Designing a minibinder against a bacterial MazG domain

A lone tryptophan, flanked by arginines, marks the binding site on this target, the putative catalytic core domain of a bacterial NTP pyrophosphohydrolase MazG. No assay was performed, so every structure and every effect on binding here is a model's prediction.

Target: MALNHRAIGLANELGELSEIIVKIKKLPINNSKRINIIEELGDMCWYLAGVARFLGQDIKPKKVLQYQIHNASDLHQLITKMAIQIGKITEIIKAATYFGKPINCKELSTAFDKLVFAISYLCKTINVSLEAVLKKNIDKLRIRYPEKFTEEKALNRDRSQERKALSK

Starting 66-residue binder: MKKEVREELERVHRSGKISDDEAGLLHMSANLASLGPREKQDFVRIVIEEAPGLSAEDIKKIISLL

In silico complex, binder last:
């Protein structure tokens, strides 16, 4: 379930990201679209982290040595590159799930790395670090418990565990 | 992240102490922990607060491996 769910999630978030990117007709990207792109990249990275867990890898930014996004067409091509790699990830996972094939981890890792490179490239385009995208996504996932409330909950849990140990 | 941290997170997930989503959150936070002391502190806080199925012993082991 976990890997199949990750592949479906990657495809869904690619669709959401593409809806934003297709509407960009010229550079620079306005701040409203920039914020929405950061959000969708974070959601994509959540699902990609499931693939990373399977591979025993981290999501780490890739160096973009020669930045070549000059117009909206270059940006749209970047989305196509993401789609290709998500398609390869999905194909590998599908073959394992439905045809009993062992996962080709070398091919999966290659597609994973190329997708992370395309994500890193988009992060550079919108002037945000991949690390910041990940941090924002973690914060969103935790929003139910504000930091102050969460600190109090952690302290109470530690004392409860200590009391249980003493009462034995 | 260090291999030992990854292995311990998967161990507690396999034993049923954390859900798949909880394991995912911890993995993402651990991914960032190598950036510096603040990110490490964030990871420790998240382990304590977002993984209620972990015992104090489990938490201490995970933290010791950082």
């Amino acid at each position: 379930m976990a890997l199949n769910h990750r592949a479906i999630g990657l495809a869904n978030e690619l669709g959401e990201l593409s809806e934003i990117i297709v509407k960009i007709k010229k550079l620079p990207i306005n701040n409203s679209k920039r914020i929405n792109i950061i959000e969708e990249l974070g959601d994509m990275c959540w699902y990609l982290a499931g693939v990373a867990r399977f591979l025993g890898q981290d999501i780490k930014p890739k160096k973009v040595l020669q930045y070549q996004i000059h117009n909206a067409s270059d940006l749209h091509q970047l989305i196509t590159k993401m789609a290709i790699q998500i398609g390869k990830i999905t194909e590998i996972i599908k073959a394992a799930t439905y045809f009993g094939k062992p996962i080709n981890c070398k091919e999966l890792s290659t597609a994973f790395d190329k997708l992370v490179f395309a994500i890193s490239y988009l992060c550079k385009t919108i002037n945000v670090s991949l690390e910041a995208v990940l941090k924002k996504n973690i914060d969103k996932l935790r929003i139910r418990y504000p930091e102050k409330f969460t600190e109090e909950k952690a302290l109470n849990r530690d004392r409860s565990q200590e009391r249980k140990a003493l009462s034995k | 992240m260090k291999k030992e941290v990854r292995e311990e997170l998967e161990r507690v997930h396999r034993s049923g102490k954390i859900s798949d989503d909880e394991a995912g959150l911890l993995h993402m936070s651990a991914n960032l922990a190598s950036l510096g002391p603040r990110e490490k502190q964030d990871f420790v806080r998240i382990v304590i607060e977002e993984a209620p199925g972990l015992s104090a012993e489990d938490i201490k082991k995970i933290i010791s491996l950082l």

The binder's second helix lies across target Trp46, Arg53 and Ile138, and its third passes target Lys135 and Arg142. Each step makes substitutions in the best binder so far, the baseline, and is compared with it.

Which way do Leu25Phe and Leu35Gln together shift affinity?

Prediction: Sharply downward. In the second helix, Phe25 keeps leucine's contacts with target Ile138 and Leu141 and adds Arg142, while Gln35 still meets target Glu131. Binder Glu39 loses its salt bridge to target Lys135, though binder Asp42 forms one. This step cannot separate the two substitutions.

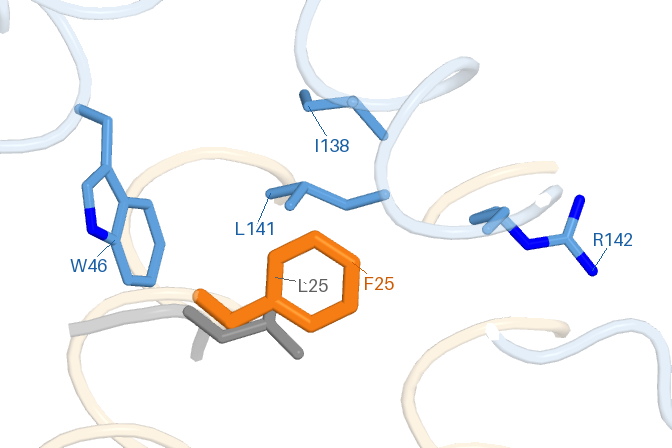
Leu25Phe, with the old side chain gray, the new one orange, and target Trp46, Ile138, Leu141 and Arg142 blue. In every panel, a dashed line is a polar contact in that particular model; the description keeps to bonds found in a majority of the models.

Gain, loss or no change from Leu25Phe alone?

Prediction: A large loss. The ring reaches target Trp46 and Arg142 beyond leucine's partners, but binder Glu39 again parts from target Lys135. This hydrophobic patch may have too little room for phenylalanine, despite the added contacts.

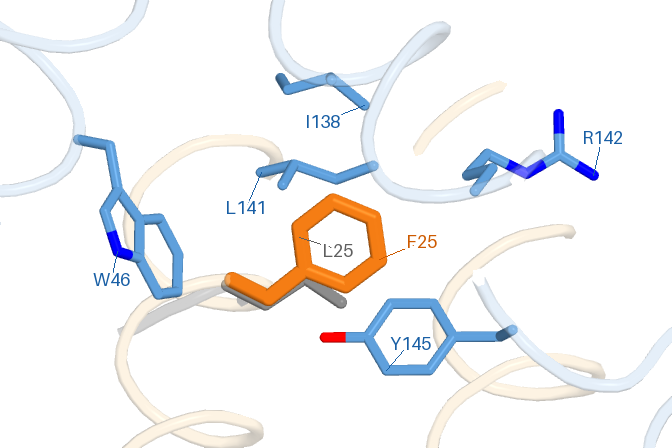
Leu25Phe among target Trp46, Ile138, Leu141, Arg142 and Tyr145.

Would skipping Asp20Ala mean missing a better binder?

Prediction: No, binding declines steeply. Asp20, in the second helix, forms salt bridges with target Arg6 and Arg53, and its backbone hydrogen-bonds to Arg53. Alanine only grazes Arg53, and the binder moves. The carboxylate probably anchors it between these positive charges.

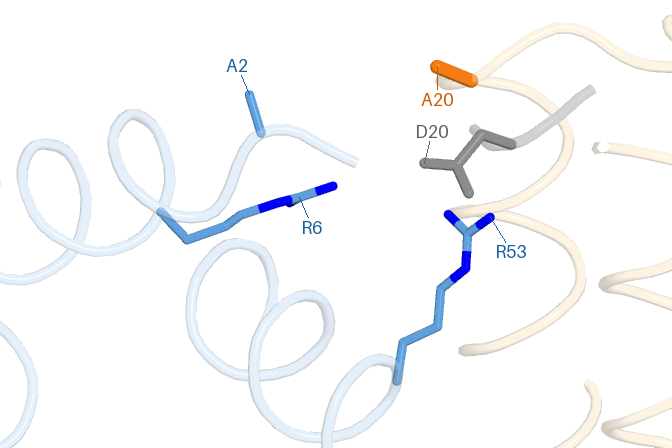
Asp20Ala beside target Ala2, Arg6 and Arg53.

What happens to binding with Ile59Met?

Prediction: It gets much weaker. Binder Ile59, in the fourth helix, only brushes target Arg157, yet with methionine the model cannot place the binder reliably. So faint a contact does not explain this; the branched isoleucine may support the binder's own fold.

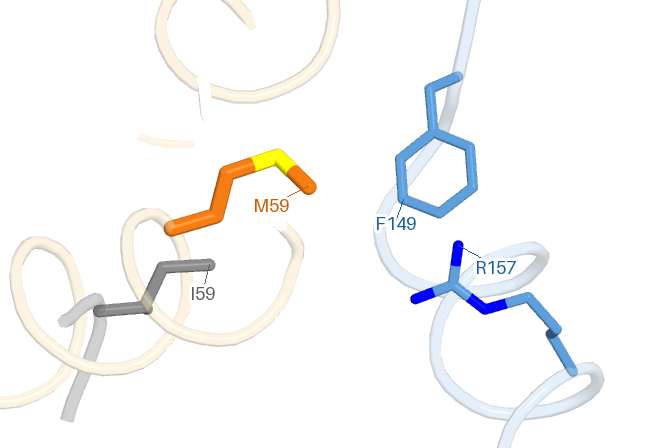
Ile59Met near target Phe149 and Arg157.

In which direction does Arg45Glu move affinity?

Prediction: Upward, and Glu45 enters the baseline. Both side chains at this third-helix position make only marginal contact with target Arg142. Replacing a positive charge with a negative one near that arginine plausibly turns repulsion into attraction.

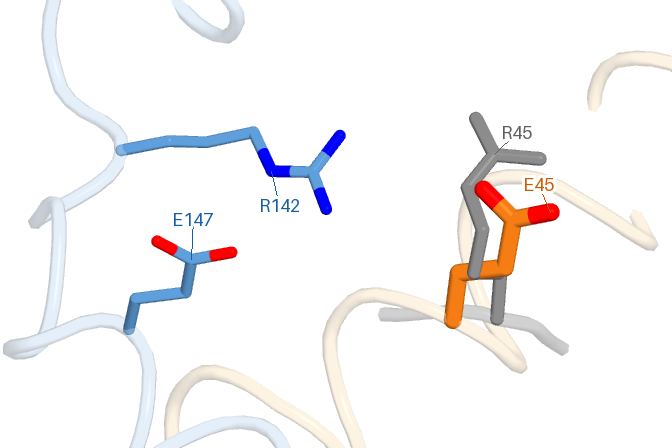
Arg45Glu near target Arg142 and Glu147.

Is Pro52Asp a gain, a loss or no change?

Prediction: A loss. Pro52, in the loop after the third helix, skims target Arg157. Aspartate finds no lasting partner and the binder shifts, perhaps because proline's rigid ring holds the loop in shape.

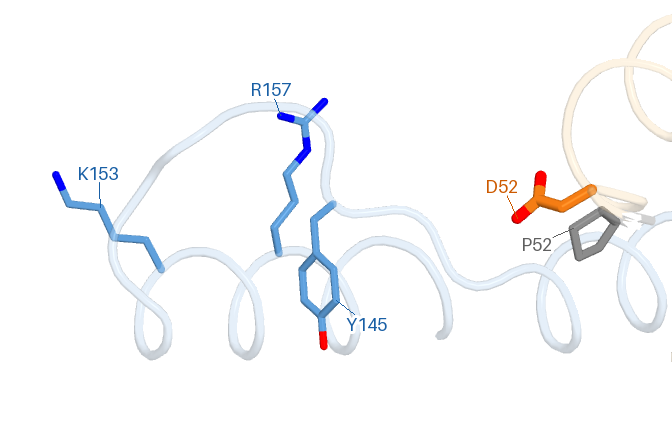
Pro52Asp near target Tyr145, Lys153 and Arg157.

Would leaving out Glu50Asp pass over a better binder?

Prediction: No, it binds about the same, and the baseline stands. Glu50, at the end of the third helix, rests against target Arg142 and Ile143 and hydrogen-bonds to the Ile143 backbone. The shorter aspartate gives up Ile143 for a salt bridge to Arg142 and a bond from its own backbone to target Lys153, apparently an even trade.

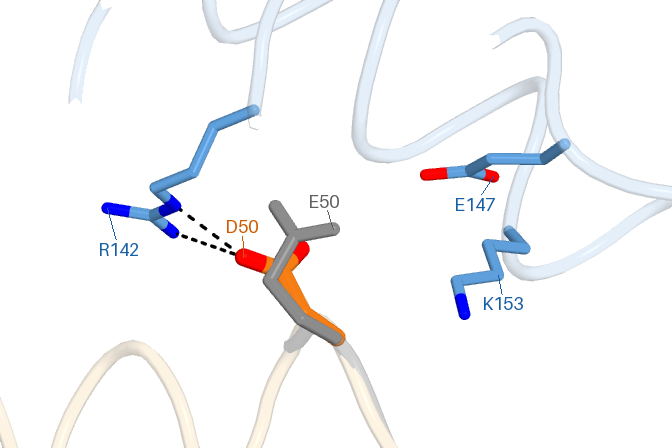
Glu50Asp with target Arg142, Glu147 and Lys153, the old binder laid onto the new pose.

How does binding respond to Glu50Asn?

Prediction: It improves, and Asn50 is carried forward. Asparagine retains glutamate's contacts, including the bond to the target Ile143 backbone. Binder Ile48, Glu49 and Ile59 also gain contacts with target Glu151, Tyr145 and Leu155, respectively. A neutral amide, which can donate as well as accept hydrogen bonds, may suit this stretch of backbone better than either acid.

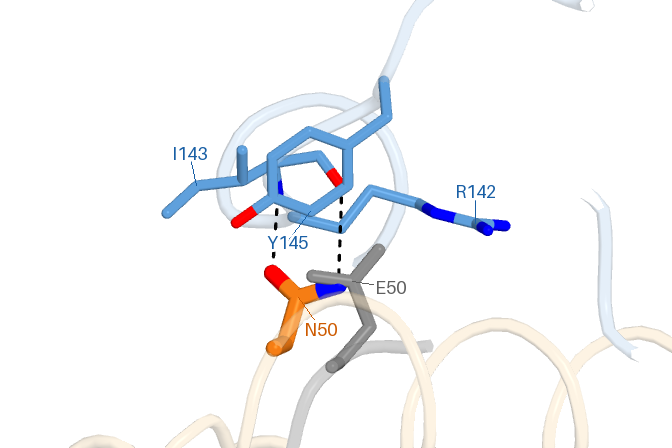
Glu50Asn beside target Arg142, Ile143 and Tyr145.

Which way does affinity go with Met1Ser and Gly24Asn?

Prediction: Up, and both join the baseline. Ser1 gives up the terminal methionine's backbone bond to target Asp58. In the second helix, where glycine scarcely reached target Trp46 and Arg53, Asn24 nestles among target Arg6, Trp46, Ala49 and Arg53, hydrogen-bonding to Arg53 and the backbones of Trp46 and Gly50. Filling that polar hollow is a plausible cause, but neither substitution is tested alone.

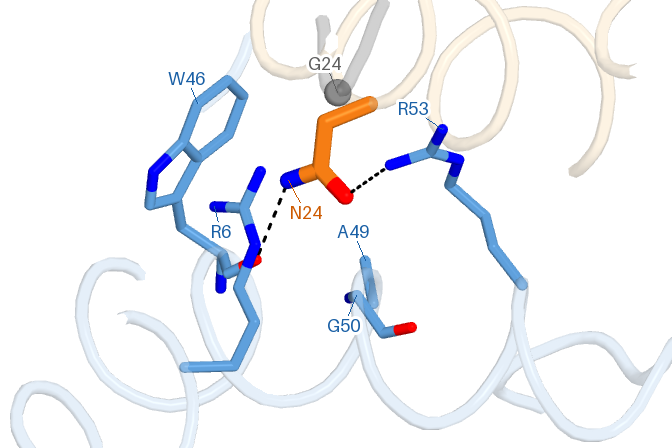
Gly24Asn among target Arg6, Trp46, Ala49, Gly50 and Arg53.

Gain, loss or no change from Ala23Trp?

Prediction: A large loss. Tryptophan lies against target Arg53, which this second-helix alanine hardly reached. However, binder Asp20 loses its backbone bond to Arg53, and binder Arg6 loses its close fit with target Gly56 and Gln57. The bulky ring seems to disturb its neighbors.

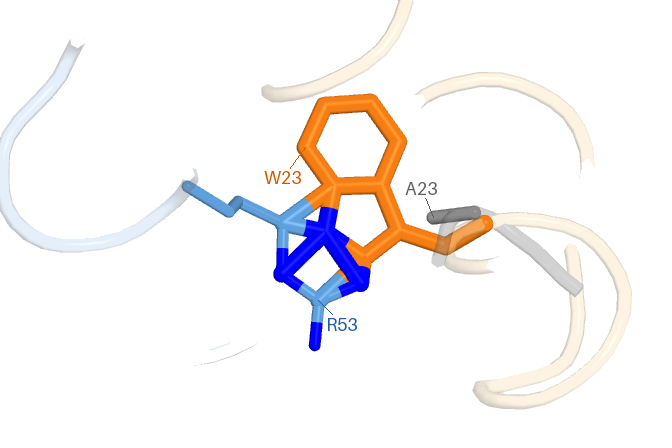
Ala23Trp beside target Arg53.

Would dropping the pair Arg38Gly and Ala51Arg forfeit a better binder?

Prediction: No, binding falls substantially. Position 38 has no stable target contact either way, though glycine could loosen the third helix. In the following loop, Arg51 lacks alanine's backbone bond to target Arg157 and only skims target Tyr145, Pro146 and Lys148. The binder shifts, and either substitution could be responsible.

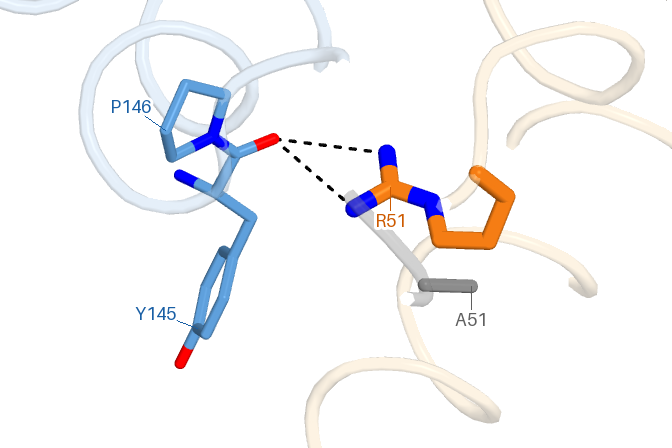
Ala51Arg near target Tyr145 and Pro146.

What becomes of binding with Asp21Glu and Asn24Gly?

Prediction: It weakens greatly. In the second helix, the longer Glu21 loses aspartate's salt bridge to target Arg6 and most of its contact with target Trp46. Glycine removes the whole hydrogen-bond network of Asn24. Both losses may contribute.

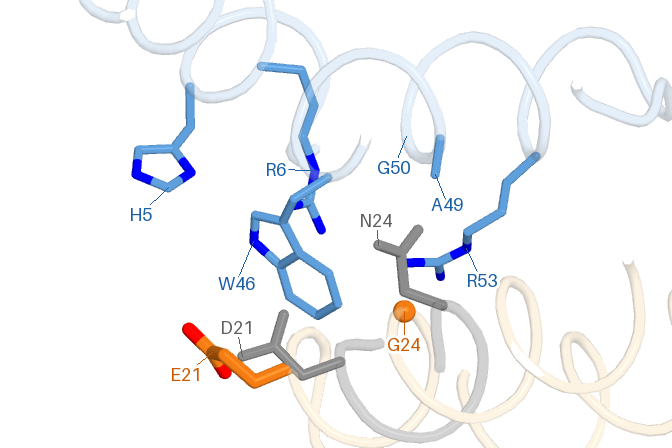
Asn24Gly and Asp21Glu with target Arg6, Trp46, Ala49, Gly50 and Arg53.

In which direction do Asn24Ala and Pro52Gln push affinity?

Prediction: Far downward. Ala24 keeps only the contact with target Trp46, its methyl group being unable to hydrogen-bond. Gln52 bonds to target Tyr145 where proline brushed target Lys153 and Arg157, but binder His27 loses its bonds to target Gln57 and Asp58. Each substitution's share is unknown.

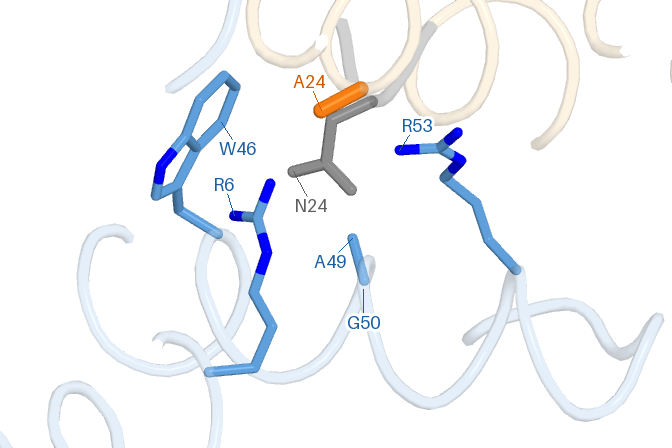
Asn24Ala among target Arg6, Trp46, Ala49, Gly50 and Arg53.

Does Asp21Leu bring a gain, a loss or no change?

Prediction: A loss. Leucine still touches target Trp46 but cannot replace the salt bridge to target Arg6, and binder Asn24 slips from target Arg6 and Ala49. Since glutamate also missed that bridge, both charge and length probably matter here.

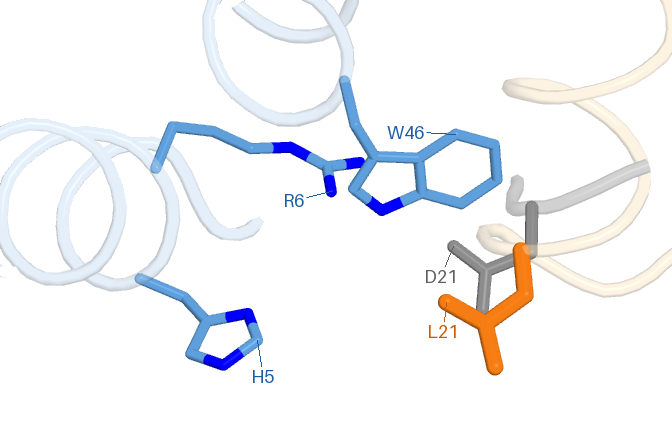
Asp21Leu beside target His5, Arg6 and Trp46.

Would omitting the pair Ile46Gln and Ala51Val mean missing a better binder?

Prediction: No, binding drops a long way. Gln46, in the third helix, meets target Arg142 as isoleucine did. Val51 loses the backbone bond to target Arg157 and only grazes target Arg159, and the binder moves. The echo of Ala51Arg suggests that the loop needs a small residue, though neither step isolates it.

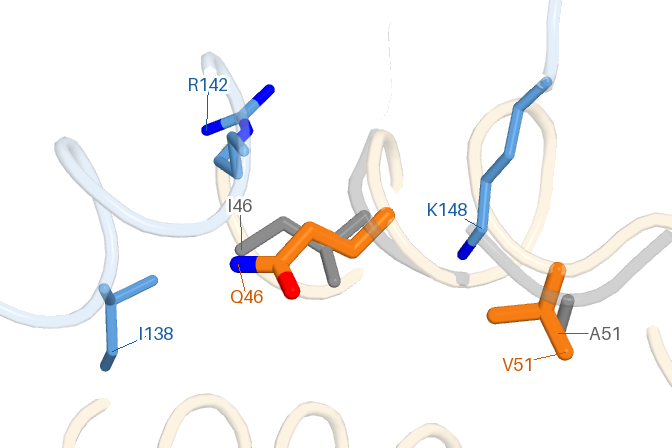
Ile46Gln and Ala51Val with target Ile138, Arg142 and Lys148, the old binder laid onto the new pose.

What do Glu22Ile and Glu49Asp do to binding?

Prediction: They weaken it considerably. Position 22, in the second helix, holds no target partner before or after. Glu49, in the third, forms a salt bridge with target Arg142, rests on Tyr145 and hydrogen-bonds to Thr150. Aspartate pairs with target Lys153 instead, and the binder shifts. Shorter reach may be the cause, but Ile22 could also contribute.

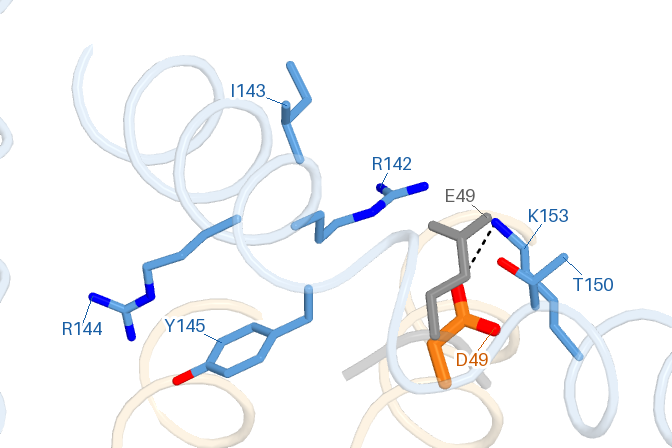
Glu49Asp among target Arg142, Tyr145, Thr150 and Lys153.

Which way does Glu39Arg shift affinity?

Prediction: Steeply downward. Glu39, early in the third helix, pairs with target Lys135. Arginine finds a salt bridge to target Glu131 but brings its positive charge close to that lysine, and the repulsion likely outweighs the new pairing.

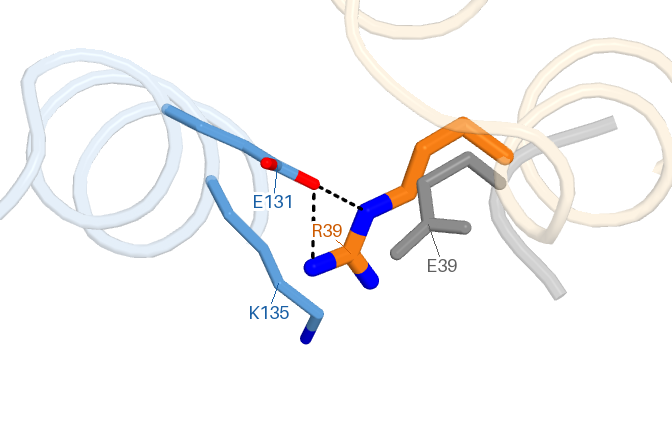
Glu39Arg beside target Glu131 and Lys135.

Gain, loss or no change from Asn24Gln with Pro52His?

Prediction: A large loss. Gln24 keeps the bonds to target Arg53 and the Trp46 backbone but loses target Gly50 and Arg6. His52 trades proline's faint contacts for an equally faint one with target Tyr145, and binder His27 lets go of target Gln57 and Asp58. Glutamine may be too long, the loop may need proline, or both.

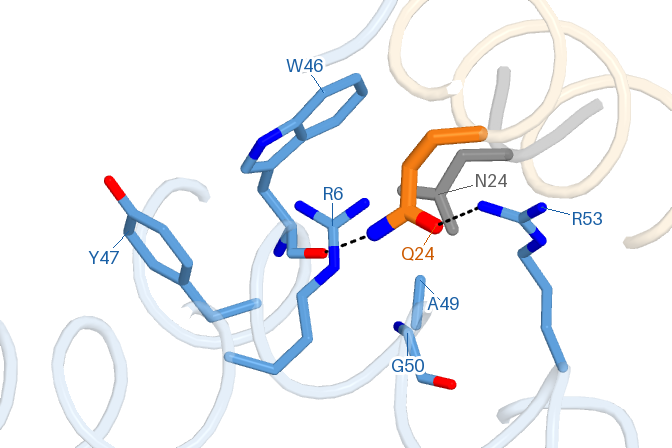
Asn24Gln among target Arg6, Trp46, Ala49, Gly50 and Arg53.

The best design carries Met1Ser, Gly24Asn, Arg45Glu and Glu50Asn. It is predicted to bind far better than the start, with a confidently modelled interface.

Final binder: SKKEVREELERVHRSGKISDDEANLLHMSANLASLGPREKQDFVEIVIENAPGLSAEDIKKIISLL

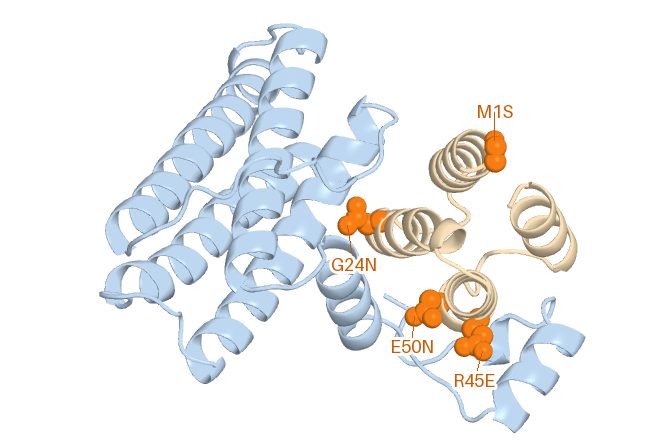
The final complex, with the target pale blue, the binder pale orange, and side chains that differ from the start as orange spheres.

Against this target, the predictions favor acids facing its positive charges: binder Asp20 and Asp21 at target Arg6 and Arg53, binder Glu39 at target Lys135, and binder Glu45 and Glu49 at target Arg142. They favor short amides where target backbone is within reach: binder Asn50 beside target Ile143 and, on evidence from paired substitutions, binder Asn24 beside target Trp46 and Gly50. Binder Leu25, Met28 and Leu32 supply the hydrophobic center around target Ile138.

The predictions argue against aromatic bulk at binder positions 23 and 25, positive charge at 39 and 45, and removing the acid at 20 or 21. They also favor keeping binder Pro52, Ile59 and probably Ala51, whose small side-chain contacts may understate their role in shaping the binder.